# Designing a minibinder against an Lrp/AsnC ligand binding domain

The target was an Lrp/AsnC ligand binding domain-containing protein from unclassified Theionarchaea.

Target sequence: MLAFLLLVCEPGTEKELVKDLQHYEEITEMFVLYGEYDVVGKVEAPDLDRLNELIFEVRQHRNIRMTRTLIVMEG

Starting binder sequence: SNSSEVIQFVLSLWKKAEENGENFAALIEANRDKIKELLRELGPEAEKELQVLLILARVLVKDNPELLQEVREILEEIYEEAQ

All structures and shifts in binding were computed, and none was checked by experiment.

## Helices 1 and 3 against the target's strands

The first candidate, Q8I+V59I, had lower predicted affinity than the starting binder. Gln8 had hydrogen-bonded to the target backbone at Ile71 and Met73, which isoleucine's side chain cannot do; it rested on target Leu70 instead. Binder position 59 lost target Phe4, and binder Val52 and Ile55 also lost packing, so either change could have been responsible.

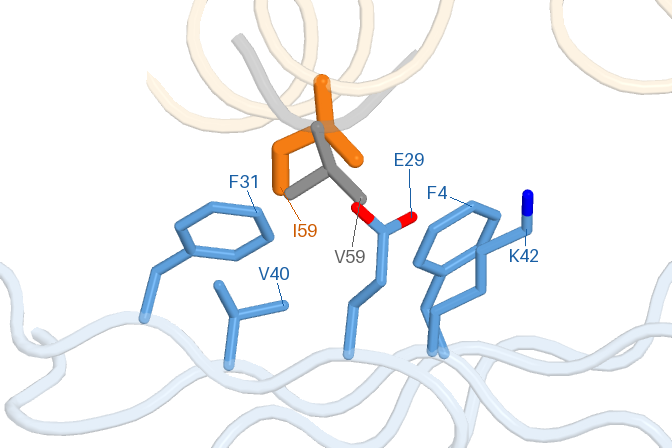
V59I beside target Phe4, Phe31 and Val40, with the old side chain gray, the new orange and target residues blue. Only one of the repeated predictions is pictured each time, with dashes for its possible hydrogen bonds; some don't hold up in repeat predictions, and the text doesn't count them.

Q8H+R58I scored below the start. Histidine only grazed target Ile71 and Met73, while position 58 gave up marginal contact with target Phe31, Val32 and Leu33. The missing backbone hydrogen bonds seemed the likelier cost.

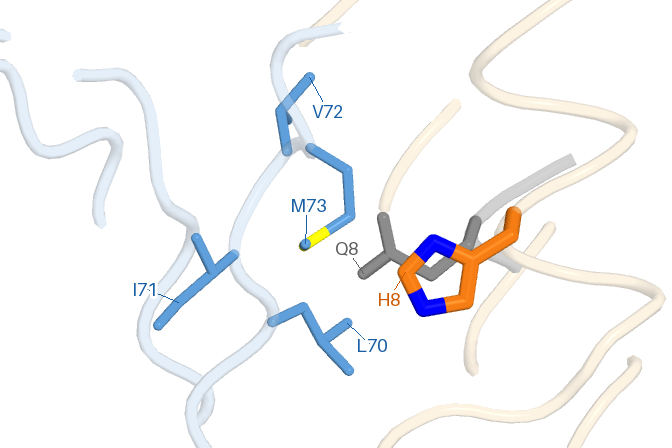
Q8H beside target Ile71 and Met73.

With V52M+V59I, predicted affinity fell sharply. The valines had covered target Leu6, Phe4, Phe31 and Val40. Larger side chains may have crowded this patch, but no reliable placement emerged to show it.

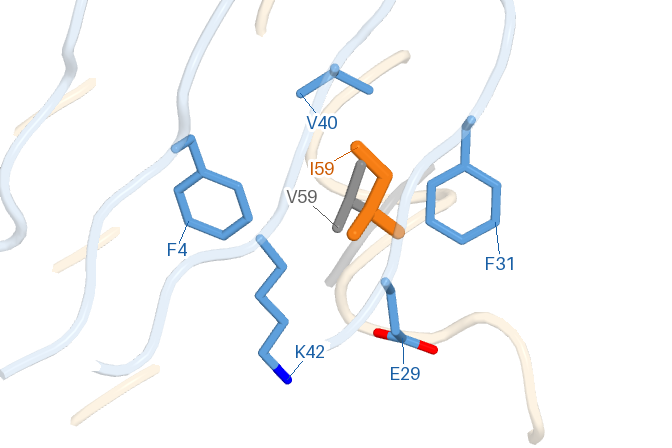
V59I near target Phe4, Phe31 and Val40.

S3E+R58L was predicted to be harmless, scoring about level with the start, and was not kept. Glu3 turned a glancing contact with target Arg68 into a salt bridge, while position 58 stayed peripheral, brushing target Leu33. The new charge pair may barely have repaid the cost of shedding water.

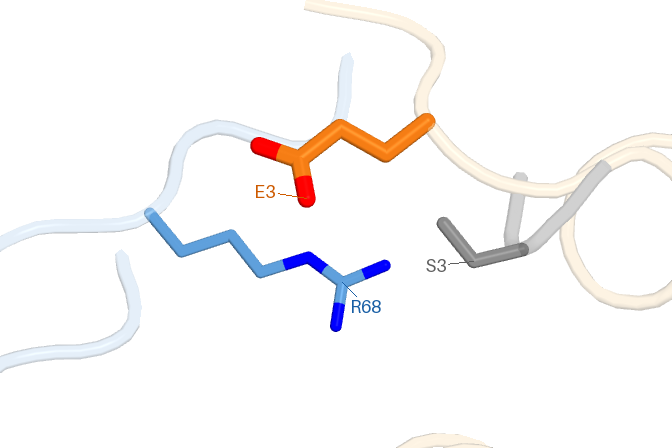
S3E beside target Arg68, with the old binder laid onto the new pose.

Q8I+K48H was inferior to the start by the score. His48 hydrogen-bonded to target Glu36, which lysine had hardly reached, but Gln8's bonds to the target backbone disappeared again. The binder shifted and its Val52 and Ile55 left target Leu6, losses that perhaps outweighed the gains.

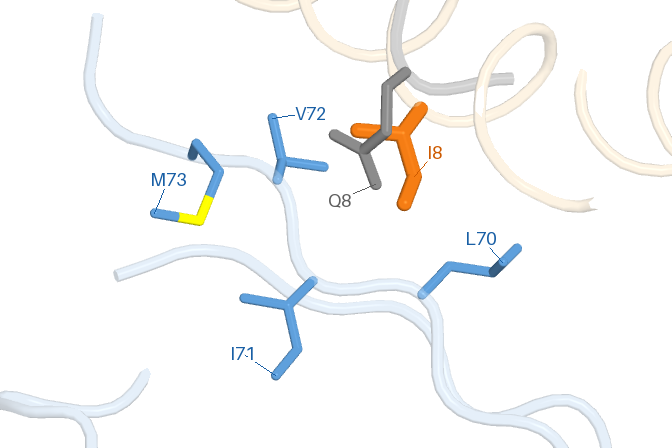
Q8I near target Leu70, Ile71 and Met73.

Predicted affinity rose with S3N+V59M, which became the best design so far. Where serine had skimmed target Arg68, Asn3 lay against target Leu70 and hydrogen-bonded to the backbone of target Ile71, replacing binder Gln8 there. Flexible Met59 kept valine's hydrophobic partners and also reached target Lys42. Either change could have supplied the gain.

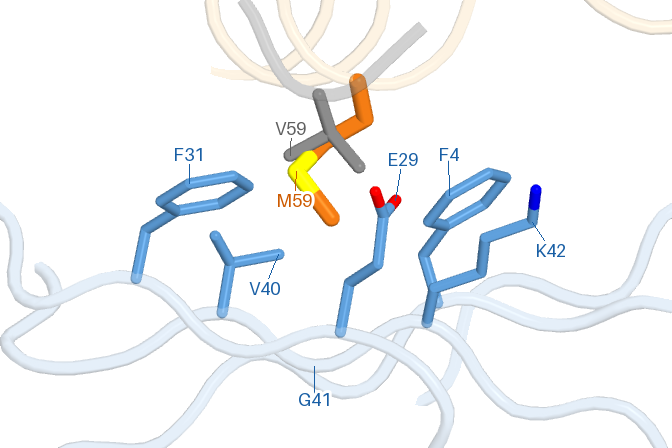
V59M among target Phe4, Phe31, Val40 and Lys42.

## The hydrophobic patch and its charged rim

Q8A+M59F scored far below this new design. Position 8 had no stable target contact before or after, while Phe59 kept methionine's partners and added target Glu29. The contacts did not readily explain the drop, though a rigid ring may have fitted poorly, and binder Lys48 now approached the similarly charged target Arg68.

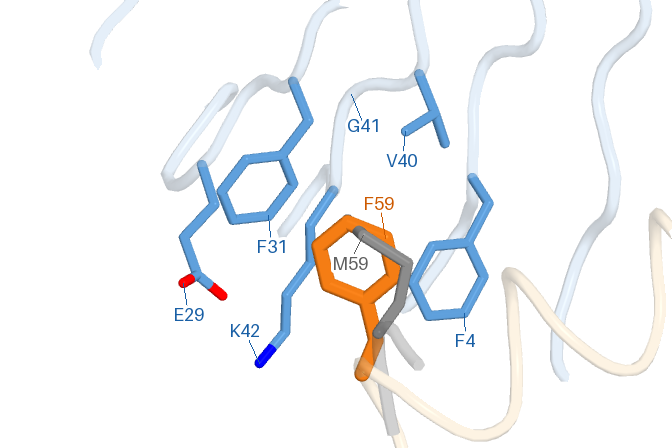
M59F among target Phe4, Glu29, Phe31 and Lys42.

E49L+K62Y was predicted to be very harmful. It removed the salt bridges from binder Glu49 to target Arg68 and from binder Lys62 to target Glu29. The complex could not be modelled with confidence, suggesting that one or both charge pairs helped orient the binder.

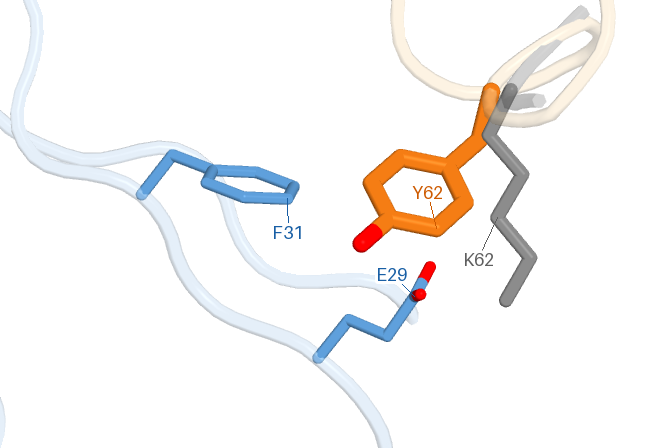
K62Y near target Glu29 and Phe31, with the variant laid onto the earlier pose.

For I7M+L56I, predicted affinity was lower. Met7 made fuller contact with target Leu70, and Ile56 retained target Phe4 and Leu70, but binder Ile55 lost target Leu6. Isoleucine branches closer to the backbone than leucine, which may have disturbed its neighbor.

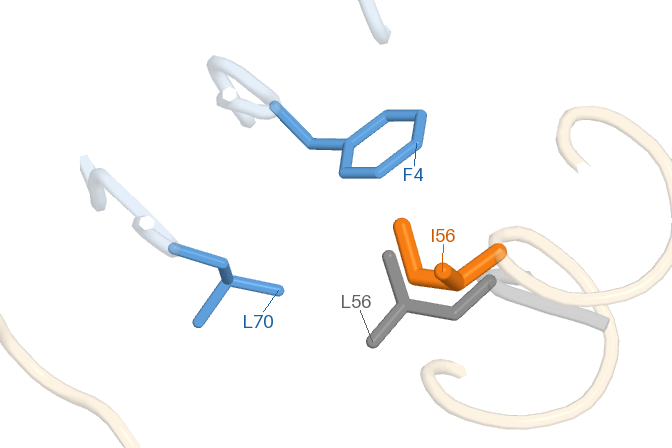
L56I against target Phe4 and Leu70.

L11E+E49W was far inferior by the score. It put a charge where binder Leu11 had covered the nonpolar target Val72, and a bulky ring where binder Glu49 had paired with target Arg68. Both were plausible mismatches, but the new arrangement was too uncertain to interpret.

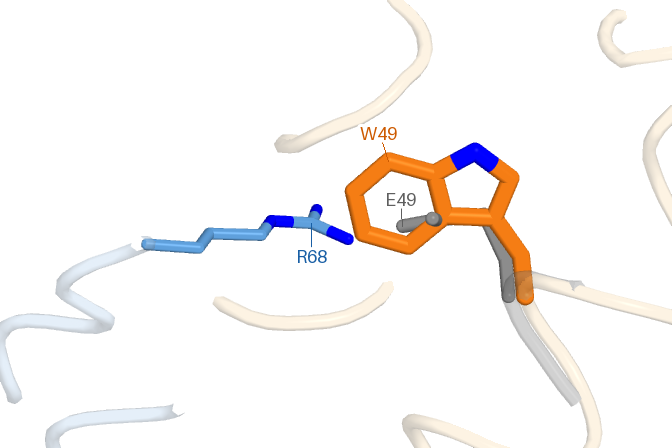
E49W near target Arg68, with the variant laid onto the earlier pose.

## The N-terminal loop and the far end of helix 3

Predicted affinity fell with N2P+K15A. Proline, which lacks a backbone NH, lost the backbone hydrogen bond that binder Asn2 had made with target Arg68. Alanine could replace neither Lys15's salt bridge to target Glu74 nor its bond to the backbone of target Met73. Losses at either position may have mattered.

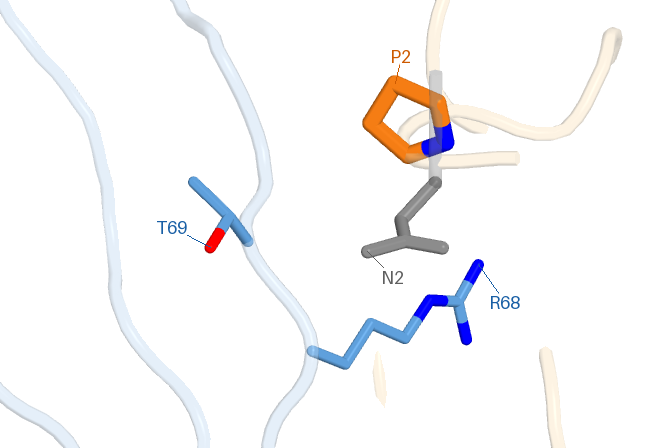
N2P beside target Arg68 and Thr69.

N2D+L60F scored below the best design so far. Asp2 held on to target Arg68 and added hydrogen bonds to target Thr69, while Phe60 met target Phe4 as leucine had. These contacts left the decline unexplained.

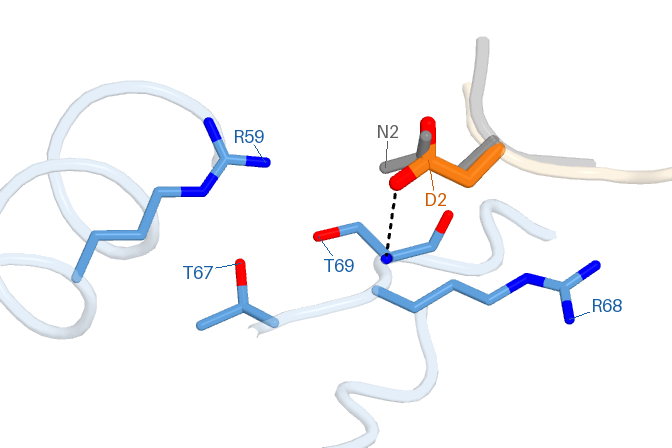
N2D near target Arg59, Arg68 and Thr69.

M59I+K62V gave much lower predicted affinity. Ile59 touched the same target residues as methionine, but Val62 lost the salt bridge to target Glu29, and binder Lys15 and Ile55 also shed contacts. The missing charge pair and a stiffer side chain at 59 were both possible causes.

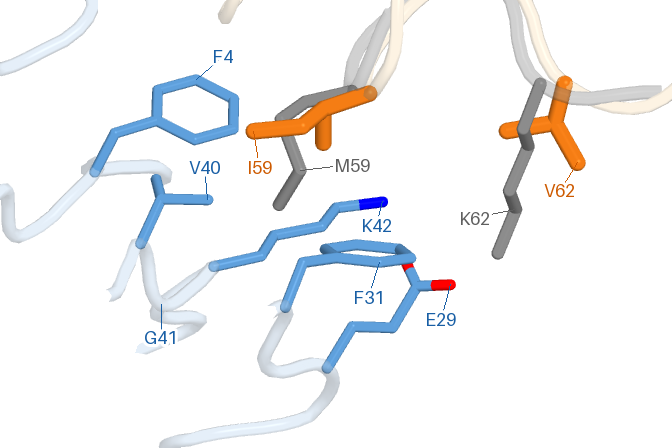
M59I+K62V near target Phe4, Glu29, Phe31 and Lys42.

N2Y+I7V had higher predicted affinity and was carried forward as the best design so far. Tyr2 exchanged asparagine's hold on target Arg68 for contact with target Leu48, Thr69 and Ile71, plus a hydrogen bond to target Asn52. A ring tipped with a hydroxyl plausibly suited this mixed surface. Binder position 7 remained marginal, making tyrosine the likelier contributor, although it was never tested alone.

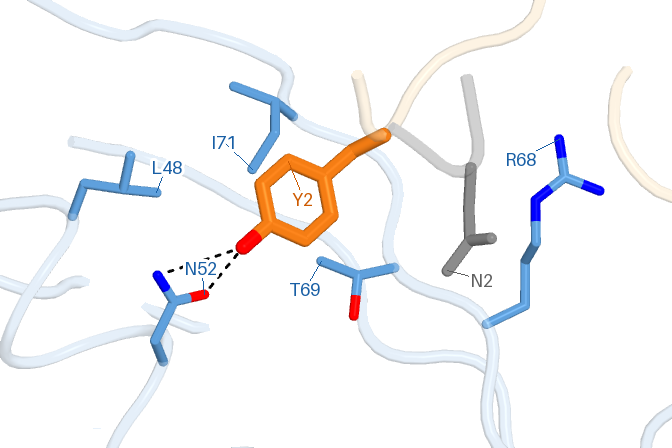
N2Y among target Leu48, Asn52, Thr69 and Ile71.

## The face of helix 3 and the N-terminal contacts

Against that design, V52A+I55E was predicted to be strongly harmful. Binder Val52 and Ile55 had together covered a largely nonpolar surface including target Leu6, Leu33, Tyr37 and Val40. Shrinking one and charging the other probably undermined this core, and no dependable binding arrangement was found.

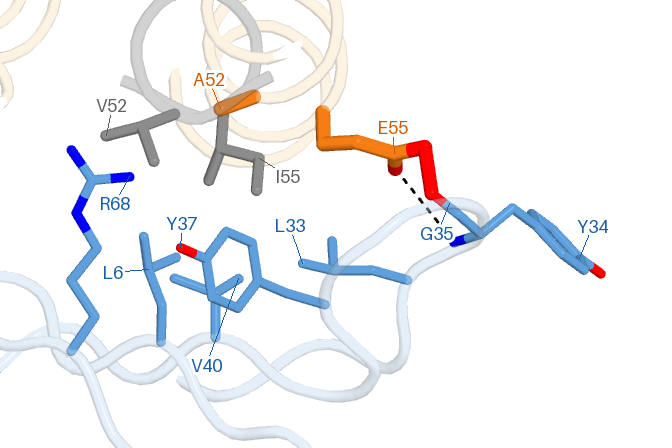
V52A+I55E near target Leu6, Leu33, Tyr37 and Val40.

Predicted affinity fell steeply with I55D+K62A. Of isoleucine's partners, Asp55 retained only target Leu33, while Ala62 traded the salt bridge with target Glu29 for contact with target Phe31. Binder Tyr2 also lost its hydrogen bond. An acid again seemed ill suited to position 55, though the lost lysine could have shared the blame.

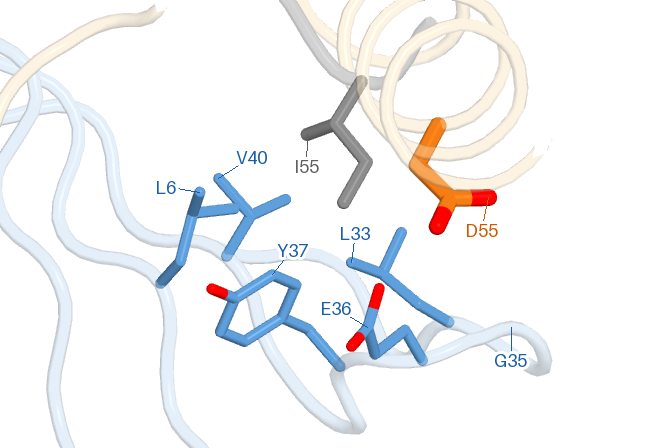
I55D near target Leu6, Leu33, Tyr37 and Val40.

Y2F+M59V scored far below the best design so far. Without the hydroxyl, Phe2 lost the bond to target Asn52 and its seat against target Leu48 and Ile71. Val59 kept methionine's partners, so the contacts pointed toward binder position 2 without proving it responsible.

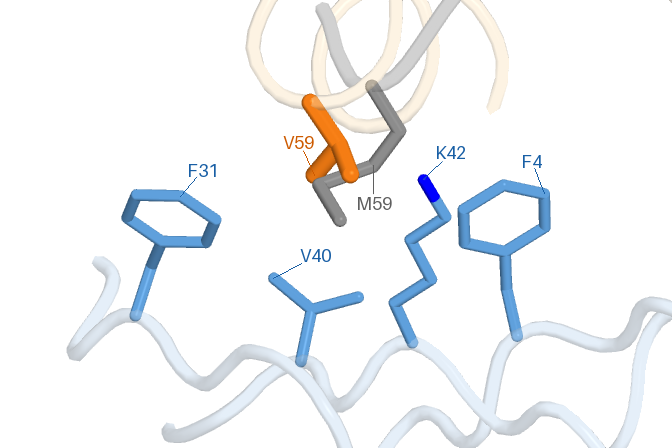
M59V among target Phe4, Phe31 and Val40.

By the score, N3F+M59F was greatly inferior. Phenylalanine lacked the amide with which binder Asn3 had bonded to the backbone of target Ile71, and at 59 it may have crowded target Phe4 and Phe31. The binder's placement was too doubtful to check either idea.

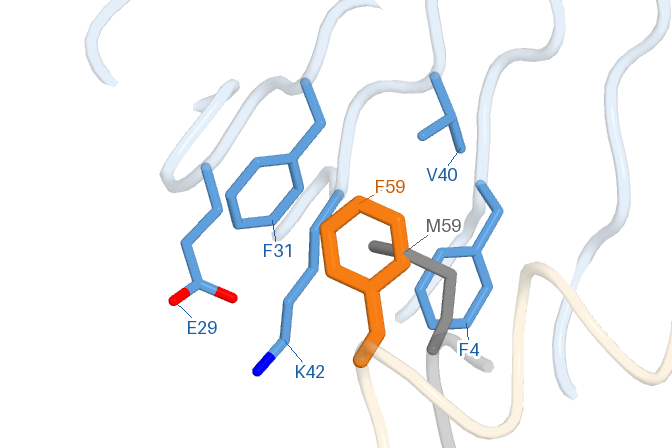
M59F near target Phe4, Phe31 and Val40.

## The whole interface

The best design overall carried N2Y+S3N+I7V+V59M, and its predicted affinity was far higher than the start's, with a confidently modelled interface.

Final binder sequence: SYNSEVVQFVLSLWKKAEENGENFAALIEANRDKIKELLRELGPEAEKELQVLLILARMLVKDNPELLQEVREILEEIYEEAQ

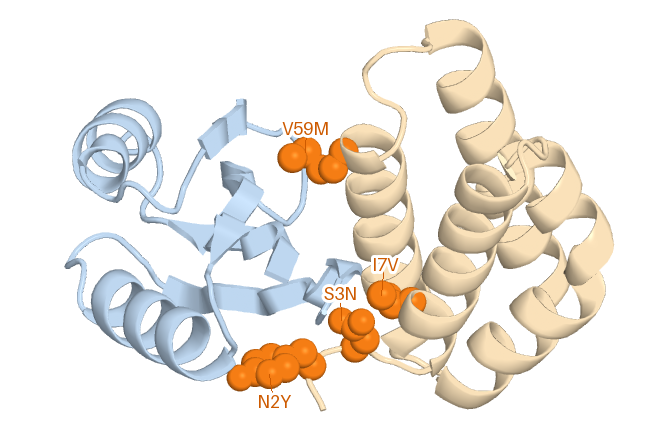
The final complex, with the target pale blue, the binder pale orange and side chains differing from the start as orange spheres.

Because changes came in pairs, preferences at single positions remained inferences. The predictions favored a nonpolar face on binder helix 3, with Val52, Ile55, Leu56, Met59 and Leu60 covering the target's strands around Phe4, Leu6, Phe31, Val40 and Leu70. Complementary charges flanked it: binder Glu49 for target Arg68, and binder Lys62 for target Glu29.

Along target residues 71 to 73, they favored hydrophobic cover from binder Leu11 and Trp14, and hydrogen-bond donors for the backbone, supplied by binder Asn3 and Lys15. At binder position 2, they favored tyrosine, able to reach both target Leu48 and Asn52. They disfavored candidates that put acids at binder positions 11 or 55, removed the flanking salt bridges, or placed isoleucine or phenylalanine at 59.